Editing a minibinder against a DinB family protein

The target is a DinB family protein from an Anaerolineales bacterium, or possibly one domain of it: MMGKRIVLLQVLTAMPGELATVLAGVDKSSSRIQAEANGWSVADVVQHLLLVEERFQERLQRVVAEERPFLPTIHPSPSEHTRTEPLADLVAEFTQLREQTIAYLTSLKAKSWEKTAVHETEGPVTFHFLVQMIIDHDSDHLNQLQTLTQSPIPNLQ

The starting binder has 71 residues: SASEALRRFLESKNERDFEELLRIAEELIDSGNRSELFEVEFGLRMSGDEASKELEREIWKIKEEKVGYRI

A model of the two together, with the target as the first chain:
């Protein structure tokens, strides 16, 4: 368990760099084009990651502060995708939010990772499971972004 | 089991073990066993080689079709 927490933190820390890498070469005009398969643009996905990170931080704080709280699913509406900044600025903001998440997780005692909650769709869960859930969510959206950017044809340097 | 199939794939990286682990991951998705699925996906991500990344993407395609991005 303890060794696994360190590895989970390493994976969480790596996400902003992986995000920047997947998005390398995406320009402003292409970042707002919606993919036919799911209807989301690259900018939609990054805004979603921002909204989720904020709500994930709040969720973790509730689990630490409360006994066995009920956790509704996190599902920001696409109508909340109101950001018009360049993609690079949105990625920088995500990086700062993730740094806050890492700092928070690092500040916690090991016992906090054993705290429990009841998730709306998953039922009984631990804090540890919730951290794995955001890692899984990161990975799923990286795969989505890879499809949207049509890797593996990298921008030649 | 999922852990045994993961270990075999990570050691061999061959097509047979790839397909077996993918089949097991689909069973985990269908049964709602997210805890074991997380362990499979985490192991693949930590390995980081091209075959593991490809398998991660195939699992993601099944999840996107069946369950979406719930958290």
């Amino acid at each position: 368990m303890m060794g696994k927490r360190i590895v989970l933190l390493q994976v969480l820390t790596a996400m902003p760099g992986e995000l920047a890498t997947v998005l390398a070469g995406v320009d402003k005009s292409s970042s707002r084009i919606q993919a036919e398969a799911n209807g989301w643009s690259v900018a939609d996905v990054v805004q979603h990651l921002l909204l989720v990170e904020e709500r994930f931080q709040e969720r973790l704080q509730r689990v630490v502060a409360e006994e066995r709280p009920f956790l509704p699913t996190i599902h920001p509406s696409p109508s909340e995708h109101t950001r018009t900044e360049p993609l690079a600025d949105l990625v920088a903001e995500f990086t700062q939010l993730r740094e806050q998440t890492i700092a928070y997780l690092t500040s916690l005692k090991a016992k906090s990772w054993e705290k429990t909650a009841v998730h709306e769709t998953e039922g009984p869960v631990t804090f540890h499971f919730l951290v794995q859930m955001i890692i899984d969510h990161d990975s799923d959206h990286l795969n989505q972004l890879q499809t949207l950017t049509q890797s593996p044809i990298p921008n030649l340097q | 089991s999922a852990s045994e199939a993961l270990r075999r794939f990570l050691e061999s990286k061959n097509e047979r073990d790839f397909e077996e682990l993918l089949r097991i991951a689909e069973e985990l998705i269908d049964s709602g066993n997210r805890s074991e699925l997380f362990e499979v996906e985490f192991g693949l991500r930590m390995s980081g080689d091209e075959a593991s990344k490809e398998l991660e993407r195939e699992i993601w395609k099944i999840k996107e079709e069946k369950v979406g991005y719930r958290i």

The site is mostly helical. It includes the target's nonpolar Val7, Leu8 and Val11, the acidic Glu18, Glu122, Asp136 and Asp140, and the polar Asn143 and Gln146. The binder meets it with its third and fourth helices and its terminal loop, and every edit is to the binder. All structures and binding outcomes here are computer predictions, not measurements.

Q: Is the Y69F+R70V variant predicted to bind worse than the running best, initially the starting binder?

A: Yes, it is worse. In the binder's loop, Tyr69 rests against the target's Asp140 and His141, whereas phenylalanine finds no lasting contact. Val70 trades a faint brush with the target's Thr121 for packing on Thr73. The tyrosine hydroxyl may suit this polar patch, though the round cannot separate the edits. Neither is kept.

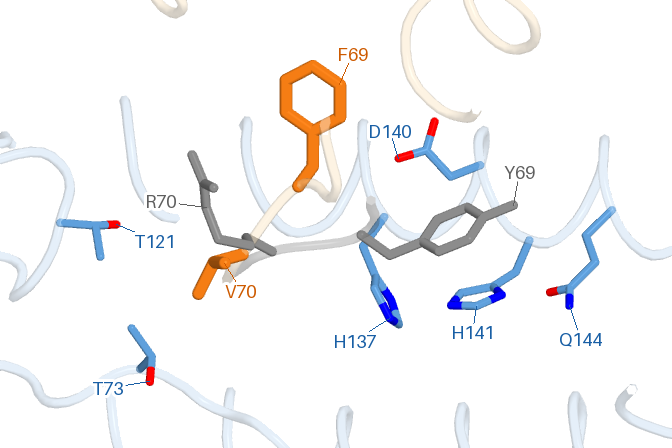
Y69F+R70V near the target's Thr73, Asp140 and His141, with old side chains gray, new ones orange and target residues blue. Throughout, dashed lines are the polar contacts of just the one model drawn; a bond that most other predictions lack is treated as absent in the text.

Q: What happens to predicted binding with E39W+Y69L?

A: It likely falls steeply, so both are dropped. On the third helix, Glu39 forms a salt bridge with the target's Lys4 and a hydrogen bond with Gln132. Uncharged tryptophan merely lies against Lys4. Leu69 still touches the target's Asp140 but loses His141.

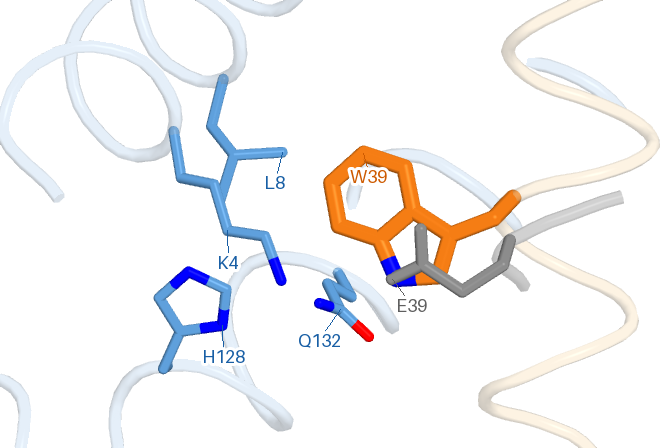
E39W beside the target's Lys4, Leu8 and Gln132.

Q: Which way does modelled affinity move with F42Y+Y69F?

A: Far downward, and the starting binder stays. Phe42, on the third helix, sits against the target's Val7, Leu8 and Val11, a greasy surface that may not welcome a hydroxyl. Position 69 also loses its hydroxyl again. The variant cannot be placed reliably, so any explanation is tentative.

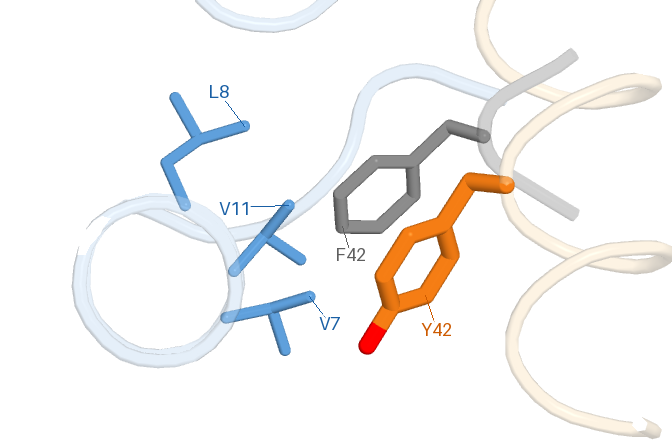
F42Y with the target's Val7, Leu8 and Val11.

Q: Would E41P+R45D be worth keeping for predicted binding?

A: No, it declines sharply, and no dependable complex emerges. Arg45, on the third helix, pairs with the target's Glu18, touches Val11 and hydrogen-bonds to the Ile135 backbone. Aspartate could repel Glu18 instead. Proline removes Glu41's negative charge near the target's Asp136 and Asp140, but probably disrupts the helix.

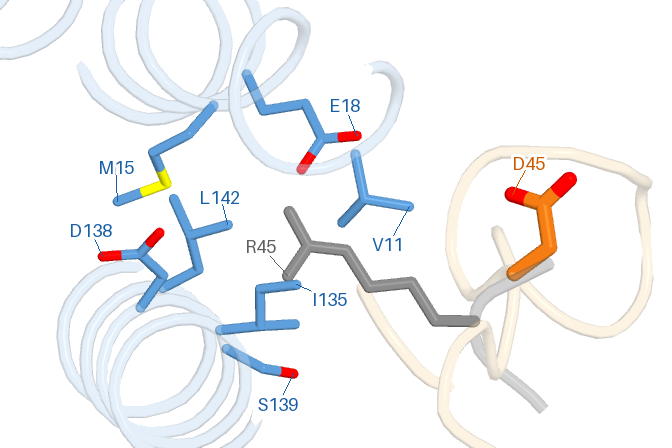
R45D, laid onto the earlier design's pose, near the target's Val11, Glu18 and Ile135.

Q: Is W60K+Y69I expected to bind worse than the running best?

A: Yes, much worse, and it is discarded. Trp60, on the fourth helix, covers the target's Asp140, Asn143 and Gln144 and hydrogen-bonds to the Asp140 backbone. Lysine makes salt bridges with Asp136 and Asp140, while Ile69 keeps the tyrosine's packing partners. These plausible contacts do not explain the drop.

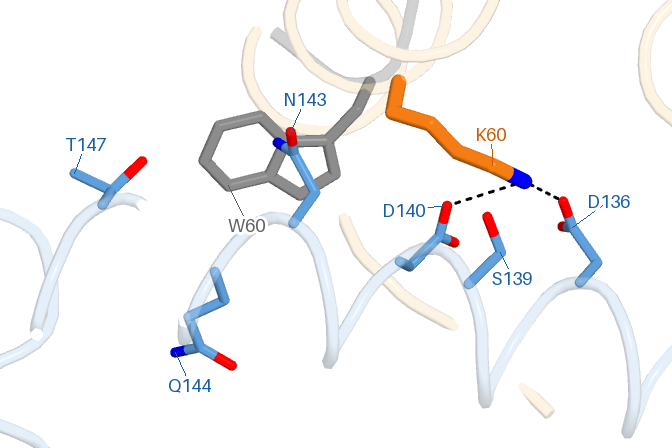
W60K near the target's Asp136, Asp140 and Asn143.

Q: What does R45Q+K63R do to predicted binding?

A: It likely goes down a long way, and the pair is set aside. Neutral Gln45 cannot replace the salt bridge to the target's Glu18. On the fourth helix, Lys63 pairs with the target's Asp136 and Asp140, and arginine keeps the charge but changes the shape. With the variant's placement uncertain, either edit could be responsible.

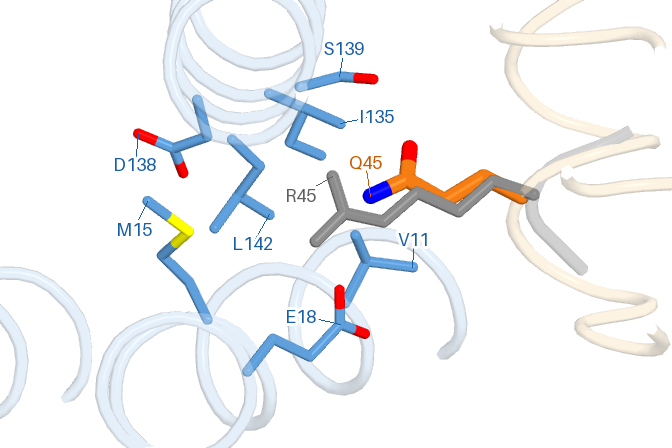
R45Q near the target's Glu18, Ile135 and Ser139.

Q: In which direction does R34Q+Y69M move the computed affinity?

A: Steeply downward, so neither carries forward. Arg34, on the third helix, lies against the target's Phe129 and bridges Glu122 and Asp136. Glutamine gives up that charge, and Met69 gives up the tyrosine ring. Both losses may matter, but there is no trustworthy complex to inspect.

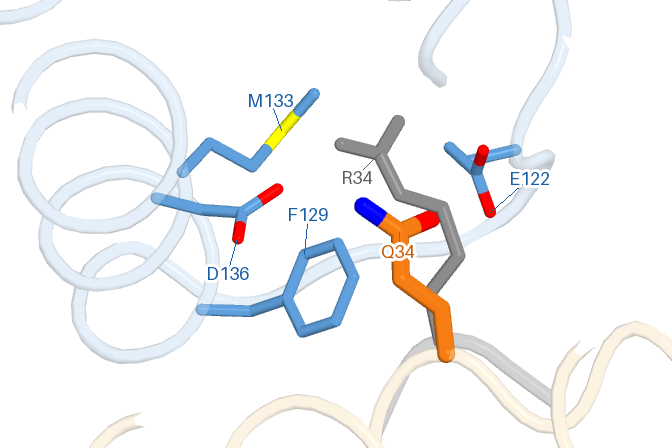
R34Q near the target's Glu122, Phe129 and Asp136.

Q: If E41M+K53R were adopted, would predicted binding benefit?

A: Yes, it improves, and this becomes the running best. Glu41 sits close to the target's like-charged Asp136 and Asp140, while methionine is neutral and makes no persistent contact. On the fourth helix, Lys53 has no regular partner and arginine only grazes the target's Asn143 and Gln146. Relief of repulsion is a reasonable inference, although neither edit is tested alone.

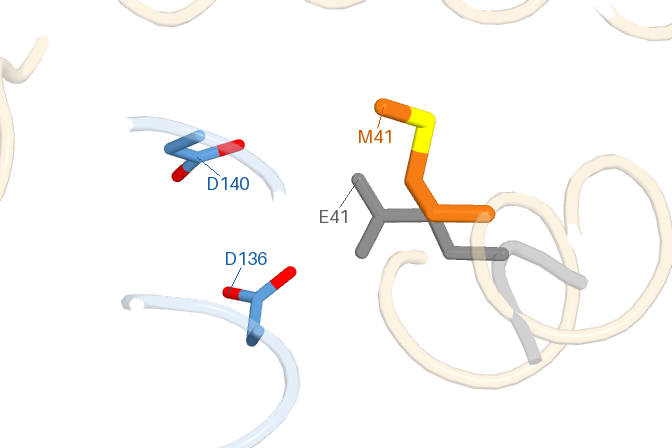
E41M beside the target's Asp136 and Asp140.

Q: Is F42L+E56S modelled as a worse binder than the running best?

A: No, it is better, and both edits are kept. Leu42 touches only the target's Val11, whereas phenylalanine also reaches Val7, Leu8 and Ile135. On the fourth helix, Glu56 by now hydrogen-bonds to the target's Asn143, and serine does so through both side chain and backbone. Smaller residues may let the helices settle more comfortably, and shedding another negative charge may suit this acidic site.

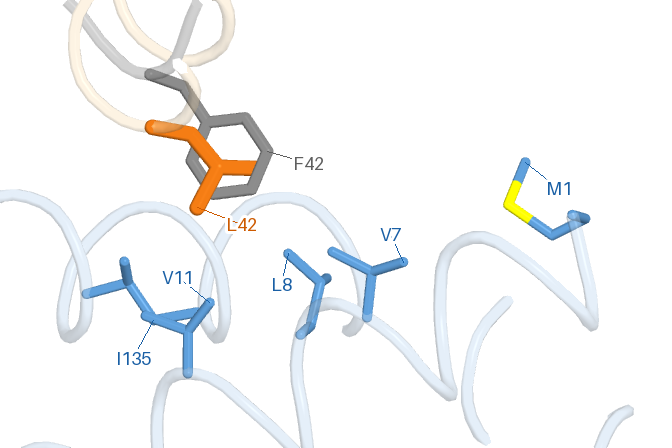
F42L near the target's Val7, Leu8, Val11 and Ile135.

Q: What happens to expected binding in the M41Y+W60S variant?

A: It likely goes up, giving a new running best. Met41 hardly reaches the target, but tyrosine packs against its Asp136 and Asp140 and hydrogen-bonds to Asp140. Ser60 gives up tryptophan's contact with the target's Gln144, yet hydrogen-bonds to both Asp140 and Asn143. Neutral hydroxyl groups seem well matched to this polar stretch, though the credit belongs to the pair.

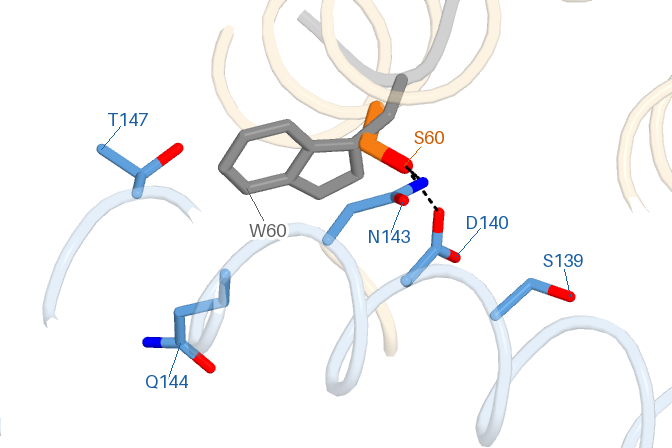
W60S near the target's Asp140, Asn143 and Gln144.

Q: Which way does predicted affinity go with F38L+R57Y?

A: Sharply downward, and the running best stands. Phe38, on the third helix, spans the target's Leu8, Gln132, Ile135 and Asp136. Leucine leaves Leu8 and Ile135 for Phe129 and Met133. Arg57, on the fourth helix, packs against the target's Asn143 and hydrogen-bonds to Gln146, while tyrosine bonds to Thr147 instead. The binder's Tyr41 and Lys63 also stop packing on the target's Asp140, suggesting a wider shift.

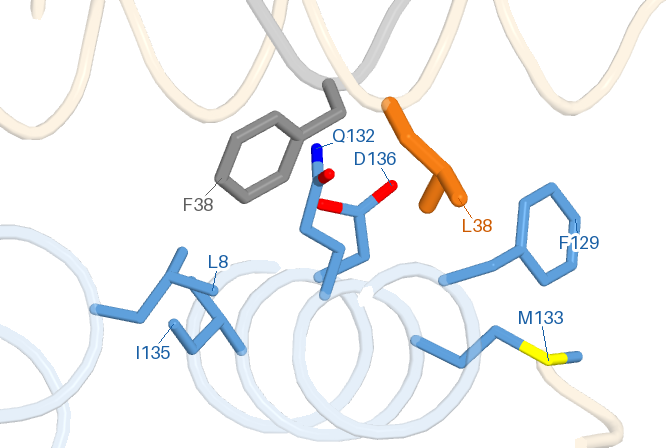
F38L near the target's Leu8, Phe129, Met133 and Ile135.

Q: Would F38L+Y69A be worth adopting for modelled binding?

A: No, it declines greatly. Leu38 again misses the target's Leu8 and Ile135. Ala69 loses the target's Asp140 and His141 and only skims His75. The binder's Arg45 also loses its bond to the target's Ile135 backbone. Both edits remove a ring, which may leave the surfaces poorly filled.

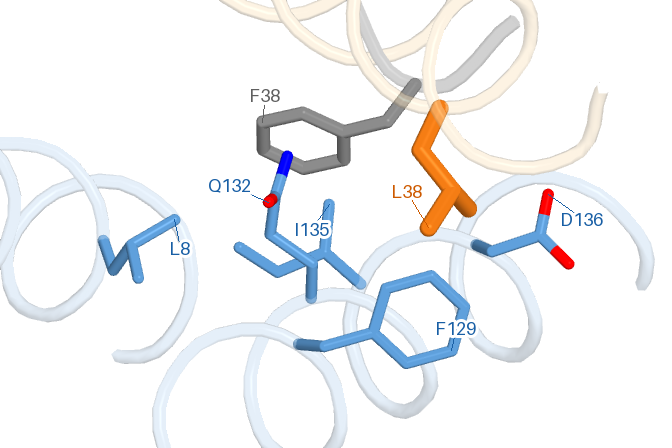
F38L beside the target's Leu8, Gln132, Ile135 and Asp136.

Q: Is R45M+K63Q predicted to bind worse than the running best?

A: Yes, far worse, so it is not kept. Met45 preserves the packing on the target's Val11 but loses the Glu18 salt bridge and the hydrogen bonds to Ile135 and Ser139. Gln63 scarcely reaches the target's Asp140, which lysine pairs with. Packing alone apparently cannot make up for these lost polar contacts.

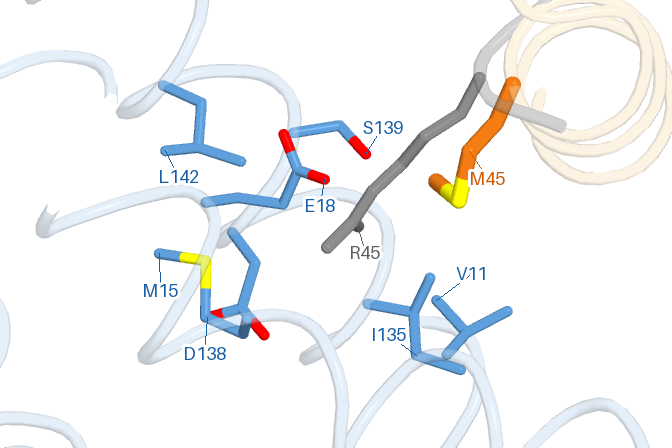
R45M near the target's Val11, Glu18, Ile135 and Ser139.

Q: What becomes of computed binding with R57H+K63H?

A: It likely drops heavily, and both are rejected. Histidine is shorter than either original residue and mostly uncharged, so it may not sustain Arg57's bond to the target's Gln146 or Lys63's salt bridge to the target's Asp140. The model finds no convincing arrangement against which to check this.

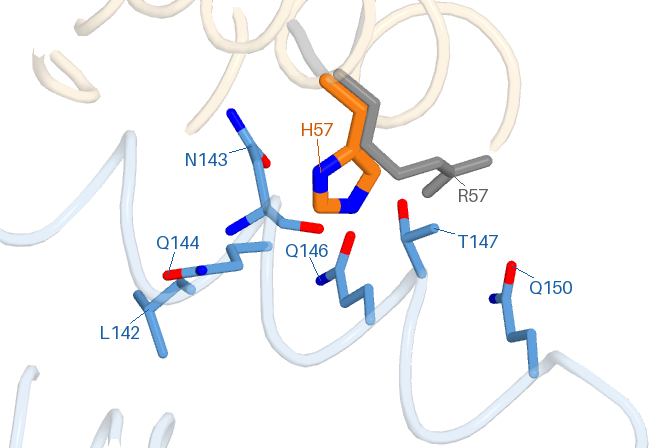
R57H, laid onto the earlier design's pose, near the target's Asn143, Gln146 and Thr147.

Q: Where does expected affinity move with R34F+R45V?

A: Far downward, leaving the running best unchanged. The arginines form salt bridges with the target's Glu122 and Glu18, which nonpolar phenylalanine and valine cannot do. That loss is a plausible cause, though the variant's position on the target is unresolved.

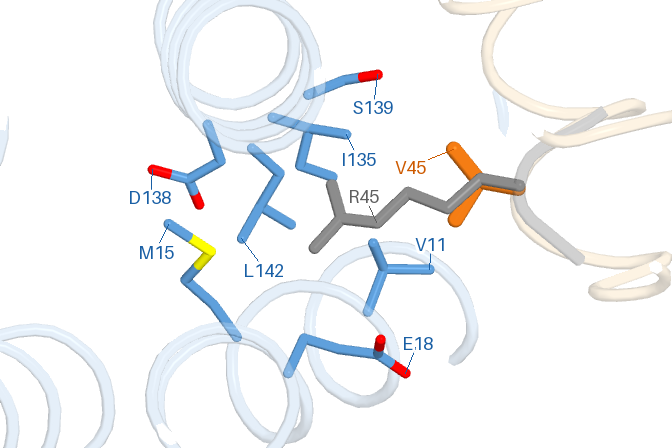
R45V near the target's Val11, Glu18 and Ile135.

Q: If Y41R+R57H were adopted, would it be worth keeping for predicted binding?

A: No, binding declines. Arg41 replaces tyrosine's packing and hydrogen bond with salt bridges to the target's Asp136 and Asp140. His57 bonds to the target's Asn143 backbone and Thr147 but loses Gln146. As with Lys60 earlier, new salt bridges to these aspartates do not guarantee a gain.

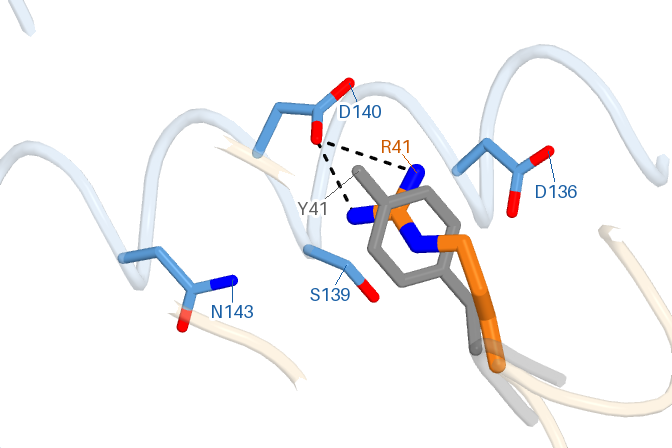
Y41R near the target's Asp136 and Asp140.

Q: Is R57W+R70N expected to bind worse than the running best?

A: Yes, much worse, and it is dropped. Trp57 packs against the target's Asn143, Gln146 and Ile153, but its hydrogen bond goes to Asn143 rather than Gln146. Asn70 exchanges arginine's packing on the target's His75 for a hydrogen bond to Thr121. The lost Gln146 bond may matter, since tyrosine and histidine at 57 also lack it.

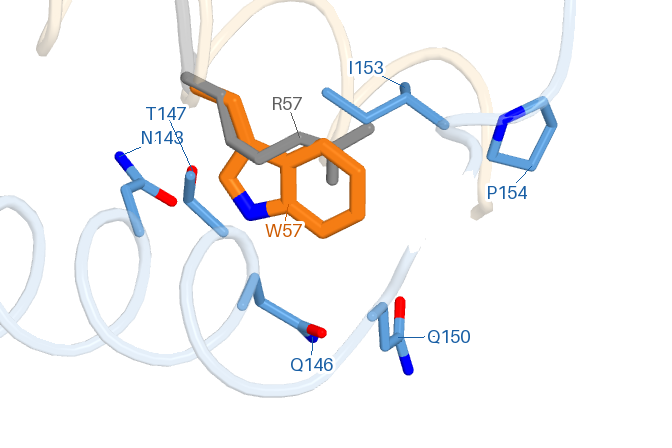
R57W near the target's Asn143, Gln146 and Ile153.

The best design overall comes from round 10 and carries E41Y+F42L+K53R+E56S+W60S relative to the start. It is predicted to bind far better than the starting binder, with a confidently modelled interface: SASEALRRFLESKNERDFEELLRIAEELIDSGNRSELFEVYLGLRMSGDEASRELSREISKIKEEKVGYRI

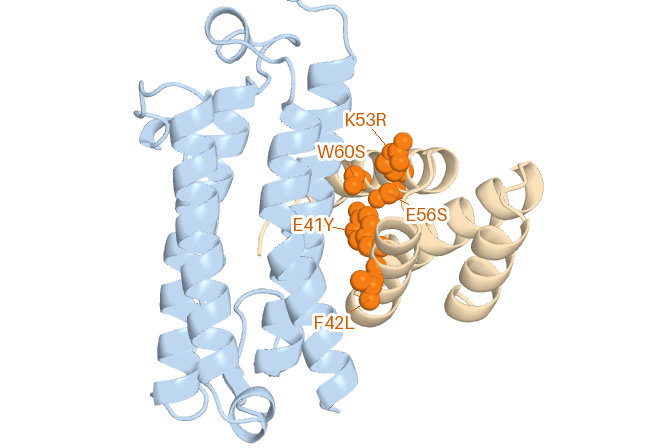
The whole final complex, with the target pale blue, the binder pale orange and side chains that differ from the start as orange spheres.

The predictions favor a binder that keeps its positive charges facing the target's acids: Arg34 at Glu122, Arg45 at Glu18 and Lys63 at Asp140. They favor aromatic rings at binder positions 38, against the target's Leu8 and Ile135, and 69, where tyrosine meets the target's Asp140 and His141. Around the target's Asp140 and Asn143 they prefer neutral hydrogen-bonding residues, namely Tyr41, Ser56 and Ser60, with Arg57 reaching the target's Gln146. Leucine suffices at binder position 42. The unedited Ile71 packs against the target's Val52, Met133, Ile134 and His137.

The predictions disfavor an acid at binder position 41, proline in that helix, replacing the established charge pairs, and adding positive charge at 41 or 60 simply because aspartates are near. Because the edits always come in pairs, each single-position preference remains an inference.